Target: DUF7660 domain-containing protein from Paenibacillaceae

Target sequence: MNIYEELAEVDGRDGFIEFVHRLTKDLEENGEEWANVTLKDYLLGIASWVEDGVHERDEQNGRMPGASVPRRADVEWERLAFLLFAAGRYE

Starting minibinder sequence: SPIIEAILEESRKDPKSHIRALHDALDVVLSSPPSEVDALEELLRRLQENFAAYVRAGGVSAKFVRRSELLLRLIAAVIKKKRRQ

The predicted pose of the binder on its target:
């Protein structure tokens, strides 16, 4: 199963943990397919992904209010920030 | 679906809007029930057509191409999972 299919199958806390380990193996084995291979670039990639995906827009930009894509379940931004911060320090 | 047509309209505006539309499409496919898989496959096909049109027209960055390919591939993988369900 390729890593795209493995990502699509991730389920729950244990699935997430397993996928993080799988991701480290992917970097080791298929690193040439990675665009962001330094820690700095990886973190900037996270910011760019979020900026492109989750945004508040007013109607002056021409997006129809009633046809907007439904917001997915509330993202716990504070918890994500704690995770990212701790990951660099948690041995 | 009005949501799908809105995504496709956004995808056609310009390259930046296309990237945002691809993110919106990924959210739609993640949240949609397996019963909608045929509509989701049609959404993917039309997004791929819009992407190809940008590439043919030229003037797009390598970053735009790589982001589009990544998102389209992720959308496809989620749809494939839903078809198996």
């Amino acid at each position: 199963m390729n890593i795209y299919e493995e990502l699509a199958e991730v389920d729950g806390r244990d699935g997430f943990i397993e996928f993080v380990h799988r991701l480290t193996k992917d970097l080791e084995e298929n690193g040439e397919e990675w665009a962001n291979v330094t820690l700095k670039d990886y973190l900037l990639g996270i910011a760019s992904w979020v900026e492109d995906g989750v945004h508040e827009r007013d109607e002056q930009n021409g997006r129809m209010p009633g046809a907007s894509v439904p917001r997915r379940a509330d993202v716990e931004w504070e918890r994500l920030a704690f995770l990212l911060f701790a990951a660099g320090r948690y041995e | 679906s009005p949501i799908i047509e809105a995504i496709l309209e956004e995808s056609r505006k310009d390259p930046k809007s296309h990237i945002r539309a691809l993110h919106d499409a990924l959210d739609v496919v993640l949240s949609s029930p397996p019963s909608e898989v045929d509509a989701l496959e049609e959404l993917l096909r039309r997004l791929q057509e819009n992407f190809a049109a940008y590439v043919r027209a030229g003037g797009v960055s390598a970053k735009f191409v790589r982001r589009s390919e990544l998102l389209l591939r992720l959308i496809a993988a989620v749809i494939k999972k839903k078809r198996r369900q």

Every structure and outcome here reflects a prediction model's view of the interface, not a lab measurement.

## Round 1: Ala77→Pro

With Ala77→Pro in the binder, predicted binding to the target is stronger than for the starting design. Ala77, in helix 4, rests against target Tyr4. Proline keeps that contact and also reaches target Glu5, while the neighboring binder Val78 comes to lie against target Ala8. Proline usually strains a helix, but here its compact ring may improve the local fit. This design becomes the baseline, on which further substitutions are made.

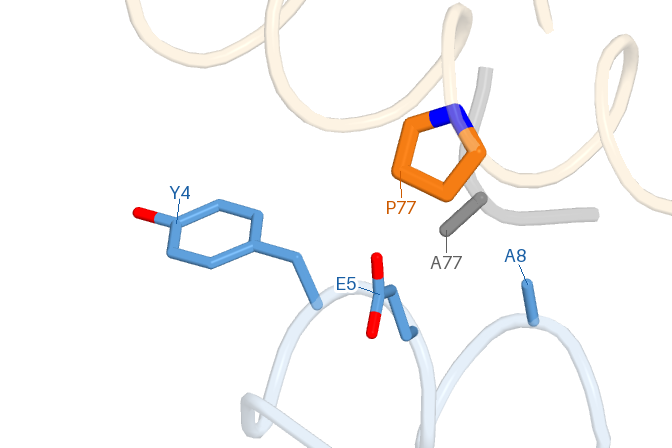
Ala77→Pro beside target Tyr4, Glu5 and Ala8, with the old side chain in gray, the new one in orange and target residues in blue. In every panel, a dashed line is a polar contact in that particular model; the text follows the consensus of the predictions, so the two can differ.

## Round 2: Leu74→Phe and Arg84→Glu

Modelled binding after Leu74→Phe and Arg84→Glu is reduced. In helix 4, phenylalanine keeps the leucine's contacts with target Tyr4 and Trp49 and adds target Leu7. The binder shifts, and its Arg73 gains a hydrogen bond to target Tyr4. Position 84, however, loses its salt bridge to target Glu9 and now carries the same charge as its former partner. Either the extra bulk or the charge reversal could be responsible, and neither substitution is kept.

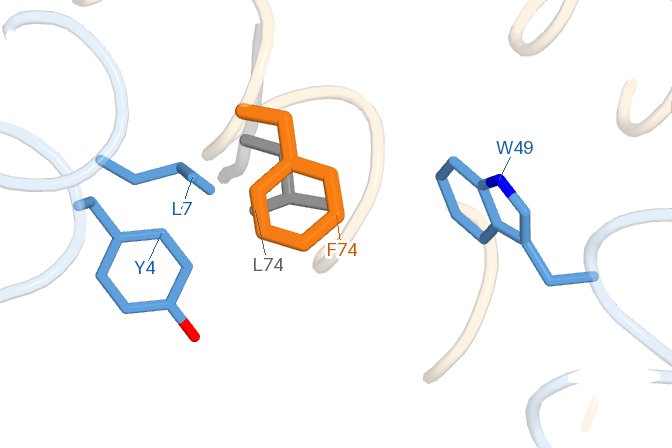
Leu74→Phe with target Tyr4, Leu7 and Trp49.

## Round 3: Glu9→Ala

Carrying Glu9→Ala, the binder is expected to attach about as firmly as the baseline. The binder's position 9, in helix 1, has no consistent contact with the target as either residue. That probably explains why the change matters little, even though the binder moves. The baseline stays.

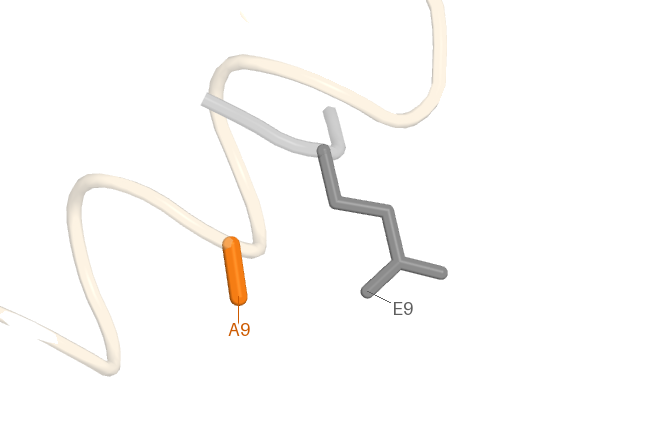
Binder Glu9→Ala, with no target residue near enough to be drawn.

## Round 4: Glu10→Arg and Asp24→Gly

Predicted affinity after Glu10→Arg and Asp24→Gly is improved. In helix 1, Glu10 has no regular partner, whereas arginine forms salt bridges with target Glu56 and Glu59. In helix 2, Asp24 lies against target Val54, while glycine only grazes target Val54 and Glu56. The binder repositions, bringing its Ile3 onto target Arg57 and its Ile7 onto target Glu56.

Removing two negative charges near an acidic stretch of the target may matter as much as the new contacts, and the two substitutions cannot be credited separately. Both enter the baseline.

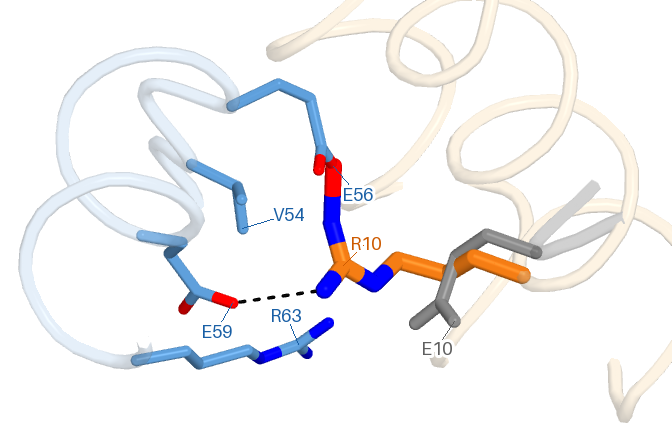
Glu10→Arg with target Val54, Glu56, Glu59 and Arg63.

## Round 5: Pro77→Met

Pro77→Met seems to hurt modelled binding badly. Proline sits against target Tyr4 and Glu5, but methionine meets target Leu7 and Ala8 instead, and binder Lys81 loses its contact with target Glu9. A long side chain probably disturbs the close fit of helix 4 against this target helix. Pro77 stays.

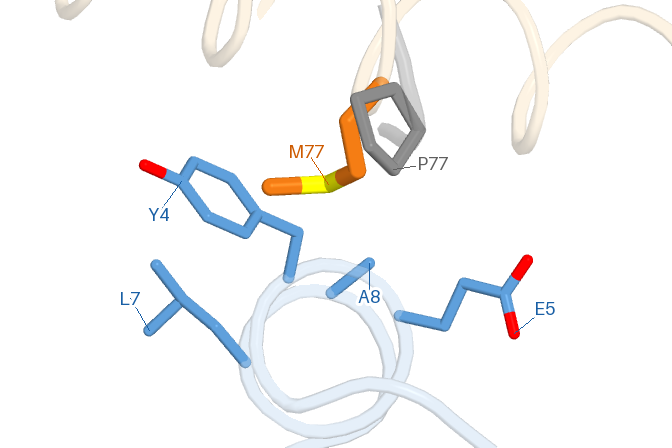
Pro77→Met with target Tyr4, Glu5, Leu7 and Ala8.

## Round 6: Arg10→Gly, His23→Tyr and Arg67→Ser

Together, Arg10→Gly, His23→Tyr and Arg67→Ser strongly disfavor binding in the prediction. Glycine gives up the salt bridges to target Glu56 and Glu59, and serine, in helix 4, gives up the one to target Asp52. In helix 2, tyrosine keeps the histidine's contacts with target Trp49 and Asp52 but not with Gly53.

The binder shifts, and its Ile3, Ile7 and Arg20 come away from target Arg57, Glu56 and Val54, respectively. Lost charge pairing and a larger ring at position 23 are both plausible causes. None of the three is kept.

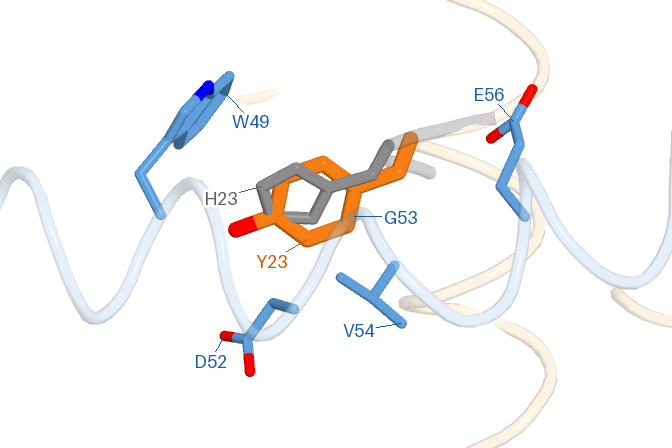
His23→Tyr with target Trp49, Asp52, Gly53, Val54 and Glu56.

## Round 7: Val78→Ala

With Val78→Ala in place, computed binding is weaker than for the baseline. Valine in helix 4 sits against target Ala8, which the shorter alanine hardly reaches. This small hydrophobic contact appears to be useful, and Val78 is retained.

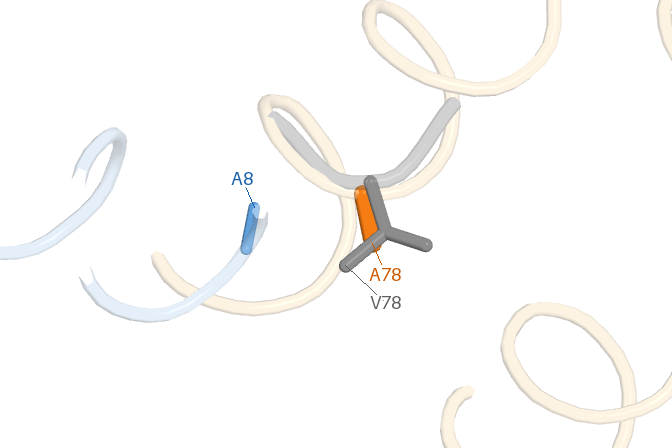
Val78→Ala beside target Ala8.

## Round 8: Arg67→Asn and Pro77→Leu

Predicted binding after Arg67→Asn and Pro77→Leu is sharply reduced. The short, neutral asparagine loses the salt bridge to target Asp52. Leucine still touches target Tyr4 but trades target Glu5 for Ala8. Binder Lys81 leaves target Glu9, as it does with methionine at 77, and binder Ile3 leaves target Arg57. Both the missing charge and the bulk at 77 may contribute. The baseline is unchanged.

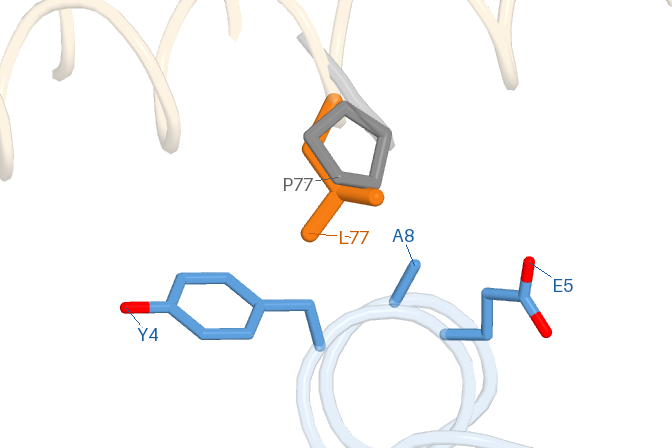
Pro77→Leu with target Tyr4, Glu5 and Ala8.

## Round 9: Leu74→Phe

Carrying Leu74→Phe alone, the binder is expected to attach less firmly. The ring again adds target Leu7 to the contacts with target Tyr4 and Trp49, while binder Asp27 loses a hydrogen bond to target His55. Phenylalanine is therefore unfavorable even without the charge reversal of round 2, perhaps because leucine fits better against the two aromatic side chains. Leu74 stays.

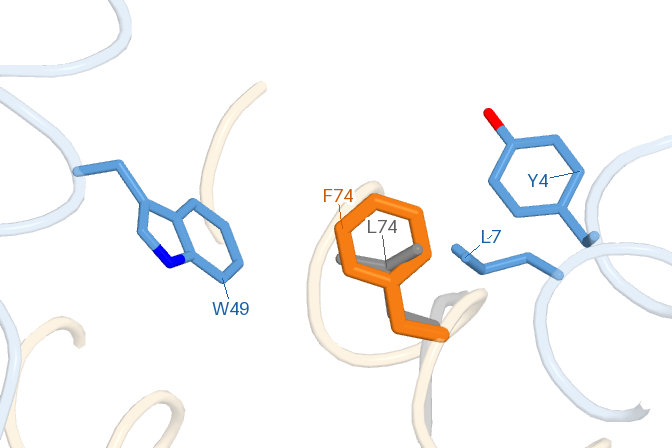
Leu74→Phe among target Tyr4, Leu7 and Trp49.

## Round 10: Arg73→Tyr

Computed affinity after Arg73→Tyr is essentially unchanged. Either side chain at this helix 4 position leans on target Tyr4, suggesting that the contact does not need a positive charge. Binder Arg10 loses its salt bridge to target Glu59 at no evident cost. The baseline keeps Arg73.

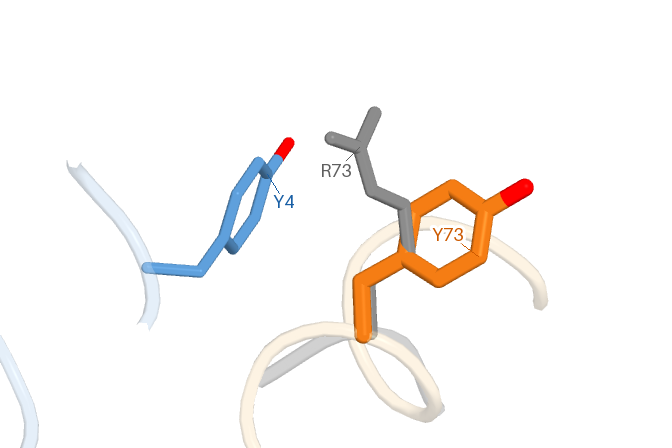
Arg73→Tyr beside target Tyr4.

## Round 11: Asp27→Glu

Asp27→Glu seems not to matter for predicted binding. Aspartate in helix 2 lies against target His55 and hydrogen-bonds to it. Glutamate, one carbon longer, finds no lasting contact, and binder Ile3 slips off target Arg57. These contacts appear dispensable, and the substitution is not carried forward.

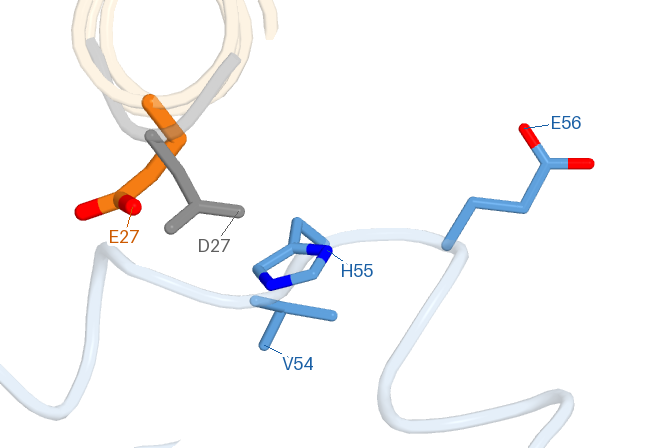
Asp27→Glu with target Val54, His55 and Glu56.

## Round 12: His23→Ala and Arg73→Phe

His23→Ala with Arg73→Phe strongly disfavors modelled binding. Histidine lies across target Trp49, Asp52 and Gly53, whereas alanine loses the tryptophan and only brushes the other two. Phenylalanine preserves the contact with target Tyr4. The binder moves, and its helix 1 loses contacts with target Glu56, Arg57 and Glu59.

Since an aromatic residue at 73 is tolerated in round 10, losing the histidine ring is the likelier cause, though it is not tested alone. Neither substitution is kept.

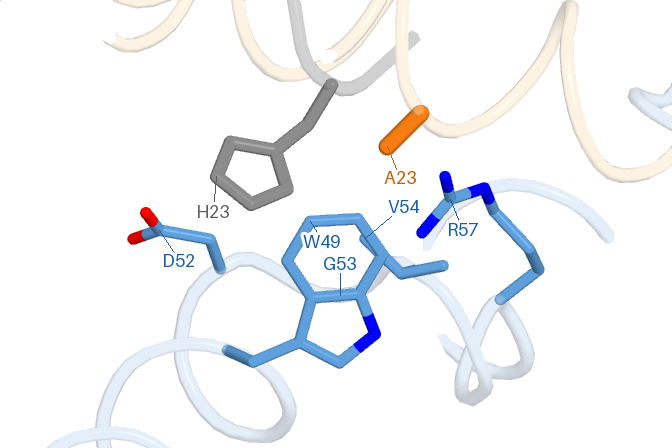
His23→Ala with target Trp49, Asp52, Gly53, Val54 and Arg57.

## Round 13: Asp27→Tyr

With Asp27→Tyr in place, predicted binding is far weaker than for the baseline. Aspartate hydrogen-bonds to target His55, but the tyrosine variant cannot be placed reliably on the target, so there are no new contacts to explain the result. Given that glutamate is tolerated, the bulky ring or the loss of negative charge may be to blame. Asp27 stays.

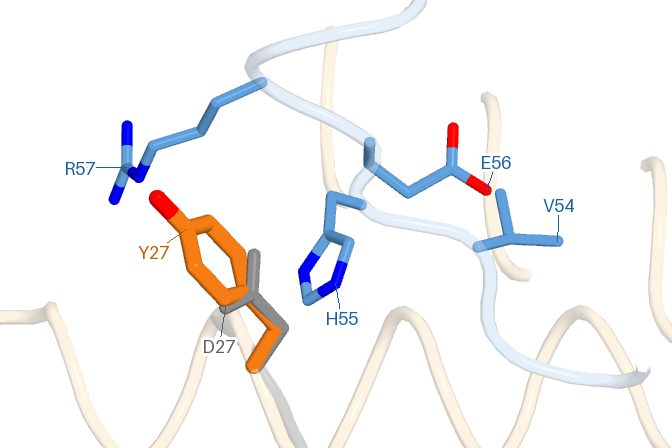
Asp27→Tyr laid onto the earlier design's pose, with target Val54, His55, Glu56 and Arg57.

## Round 14: Ile3→Asp, Ile7→Asn and Arg10→Asn

Modelled binding after Ile3→Asp, Ile7→Asn and Arg10→Asn is reduced. In the baseline, all three helix 1 residues meet target Glu56, with Ile3 also reaching target Arg57 and Arg10 pairing with target Glu59. None of the short polar replacements holds a contact. The binder shifts, its Arg20 leaves target Val54, and its Asp27 loses the hydrogen bond to target His55. Lost hydrophobic surface and a new negative charge near acidic target residues could both play a part. The set is dropped.

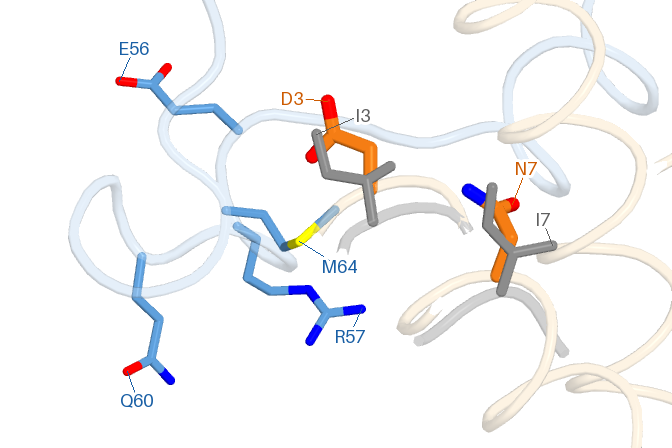
Ile3→Asp and Ile7→Asn with target Glu56, Arg57, Gln60 and Met64.

## Round 15: Gly24→Asn and Arg67→Lys

Carrying Gly24→Asn and Arg67→Lys, the binder is predicted to attach with about equal firmness. Lysine preserves the salt bridge to target Asp52, which suggests that positive charge is what position 67 needs. Asparagine meets target Met64, where glycine only skims target Val54 and Glu56. As the binder moves, its helix 1 loses contacts with target Glu56 and Arg57. The baseline stands.

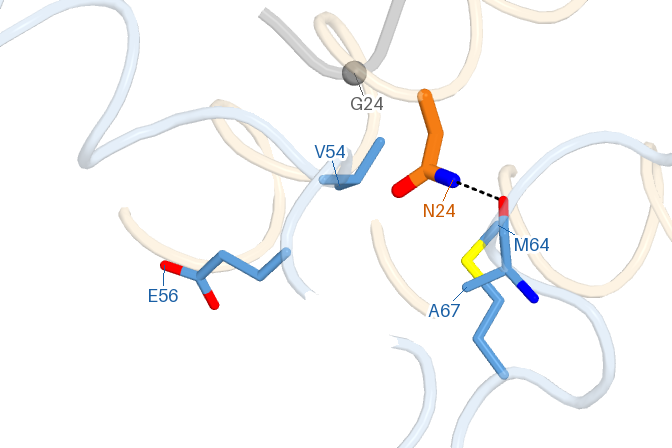
Gly24→Asn with target Val54, Glu56, Met64 and Ala67.

## Round 16: Arg10→Leu

Predicted affinity after Arg10→Leu is about the same. Leucine makes no stable contact, so the salt bridges to target Glu56 and Glu59 disappear. The binder shifts, its Ile3 and Ile7 leave target Arg57 and Glu56, and its Asp27 loses the hydrogen bond to target His55.

The contacts do not explain why this costs so little. One reading is that the gain in round 4 owes more to removing acidic side chains than to adding arginine. Arg10 remains in the baseline.

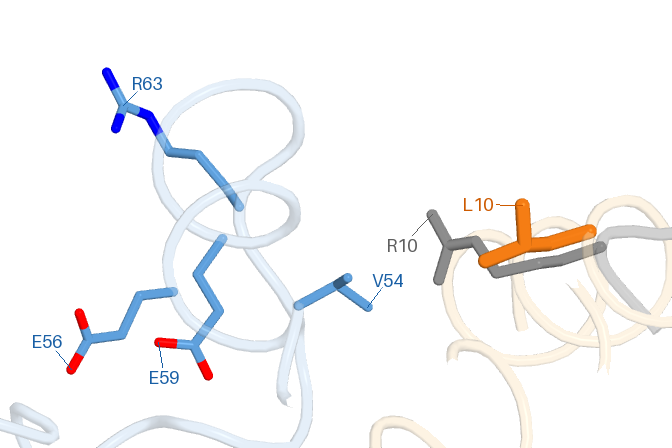
Arg10→Leu with target Val54, Glu56, Glu59 and Arg63.

## Round 17: Arg20→Met

Arg20→Met appears to make little difference to computed binding. Arginine in helix 2 hydrogen-bonds to the backbone of target Glu51 and rests on target Val54, while methionine only just reaches target Asp52. Binder Ile3, Ile7 and Asp27 lose the same interactions as in round 16, again suggesting that these are secondary. Methionine is not adopted.

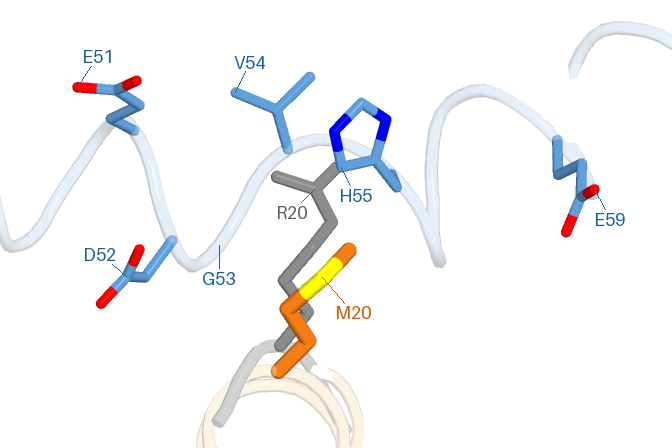
Arg20→Met with target Glu51, Asp52, Gly53, Val54, His55 and Glu59.

## Round 18: Ile19→His and Arg73→Glu

Ile19→His with Arg73→Glu disfavors binding in the model. Isoleucine in helix 2 sits against target Asp52, which histidine scarcely contacts. Glutamate stays on target Tyr4 and adds a hydrogen bond to it. The binder shifts, its Ile3 moves from target Arg57 to Met64, and its Ile7 and Arg20 leave target Glu56 and Val54. Poorer packing at 19, or added negative charge facing an acidic target, may outweigh the new bond. Neither substitution is kept.

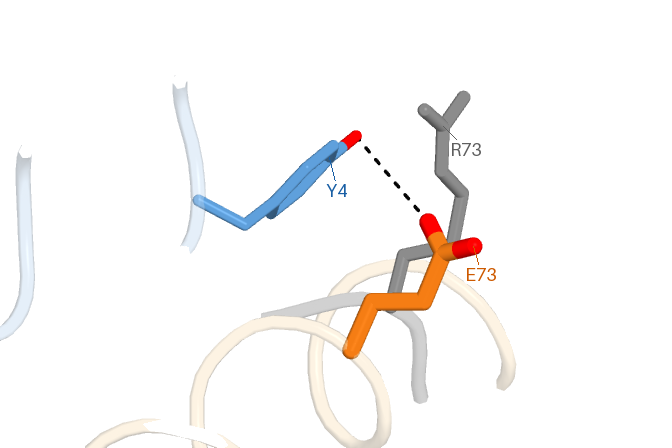
Arg73→Glu beside target Tyr4.

## Round 19: His18→Phe, Ser31→Glu and Pro33→Asp

With His18→Phe, Ser31→Glu and Pro33→Asp in place, predicted binding is stronger than for the baseline. Ser31, in helix 2, hydrogen-bonds to target Arg57. Glutamate forms salt bridges with target Arg57 and Arg72 and a hydrogen bond to target His55, while binder Asp27 loses its own bond to that histidine.

Binder positions 18, in helix 2, and 33, in a loop, have no regular target contact before or after. Matching an acid to this basic patch is thus the most apparent explanation, although the three substitutions are not separated. All three are carried forward.

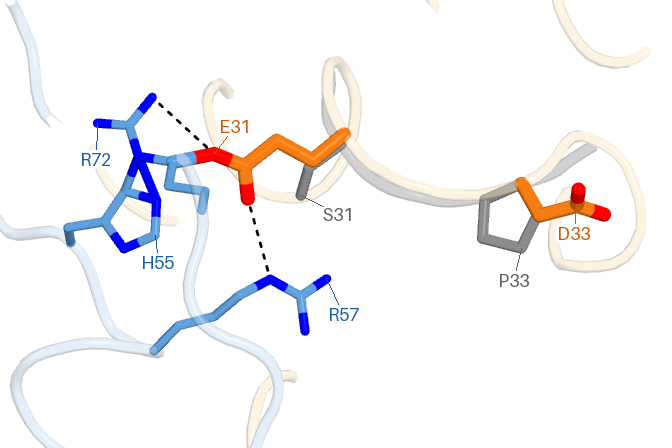
Ser31→Glu and Pro33→Asp with target His55, Arg57 and Arg72.

## The resulting design

The best design overall comes from round 19 and is predicted to bind far better than the start, with a confidently modelled interface. It carries Glu10→Arg, His18→Phe, Asp24→Gly, Ser31→Glu, Pro33→Asp and Ala77→Pro.

Final sequence: SPIIEAILERSRKDPKSFIRALHGALDVVLESDPSEVDALEELLRRLQENFAAYVRAGGVSAKFVRRSELLLRLIAPVIKKKRRQ

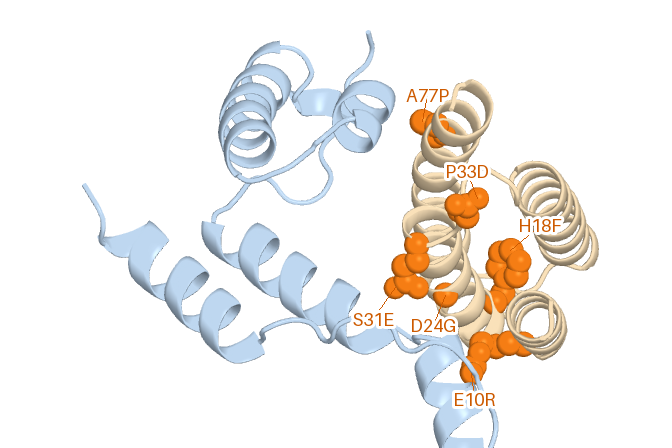
The whole final complex, with the target in pale blue, the binder in pale orange and side chains that differ from the start as orange spheres.

## What this target wants from a binder

The predictions favor closely fitted aliphatic side chains against target Tyr4, Ala8 and Trp49. Binder Leu26, Leu70, Leu71 and Leu74 cover the two aromatic residues, although only position 74 is varied. Among the residues tried, leucine does best at 74, proline at 77 and valine at 78.

Around target Asp52, they favor binder Ile19, His23 and a positive residue at 67, either arginine or lysine. They also favor glutamate at binder 31, facing target His55, Arg57 and Arg72, and non-acidic residues at binder 10 and 24. These preferences rest largely on combined substitutions. Binder positions 10, 20 and 73 have some freedom, accepting leucine, methionine and tyrosine, respectively.

In the binder, the predictions argue against phenylalanine at 74, long side chains at 77, alanine at 78 and tyrosine at 27. With less certainty, they also argue against shrinking His23, neutralizing position 67 or making the contact face of helix 1 short and polar.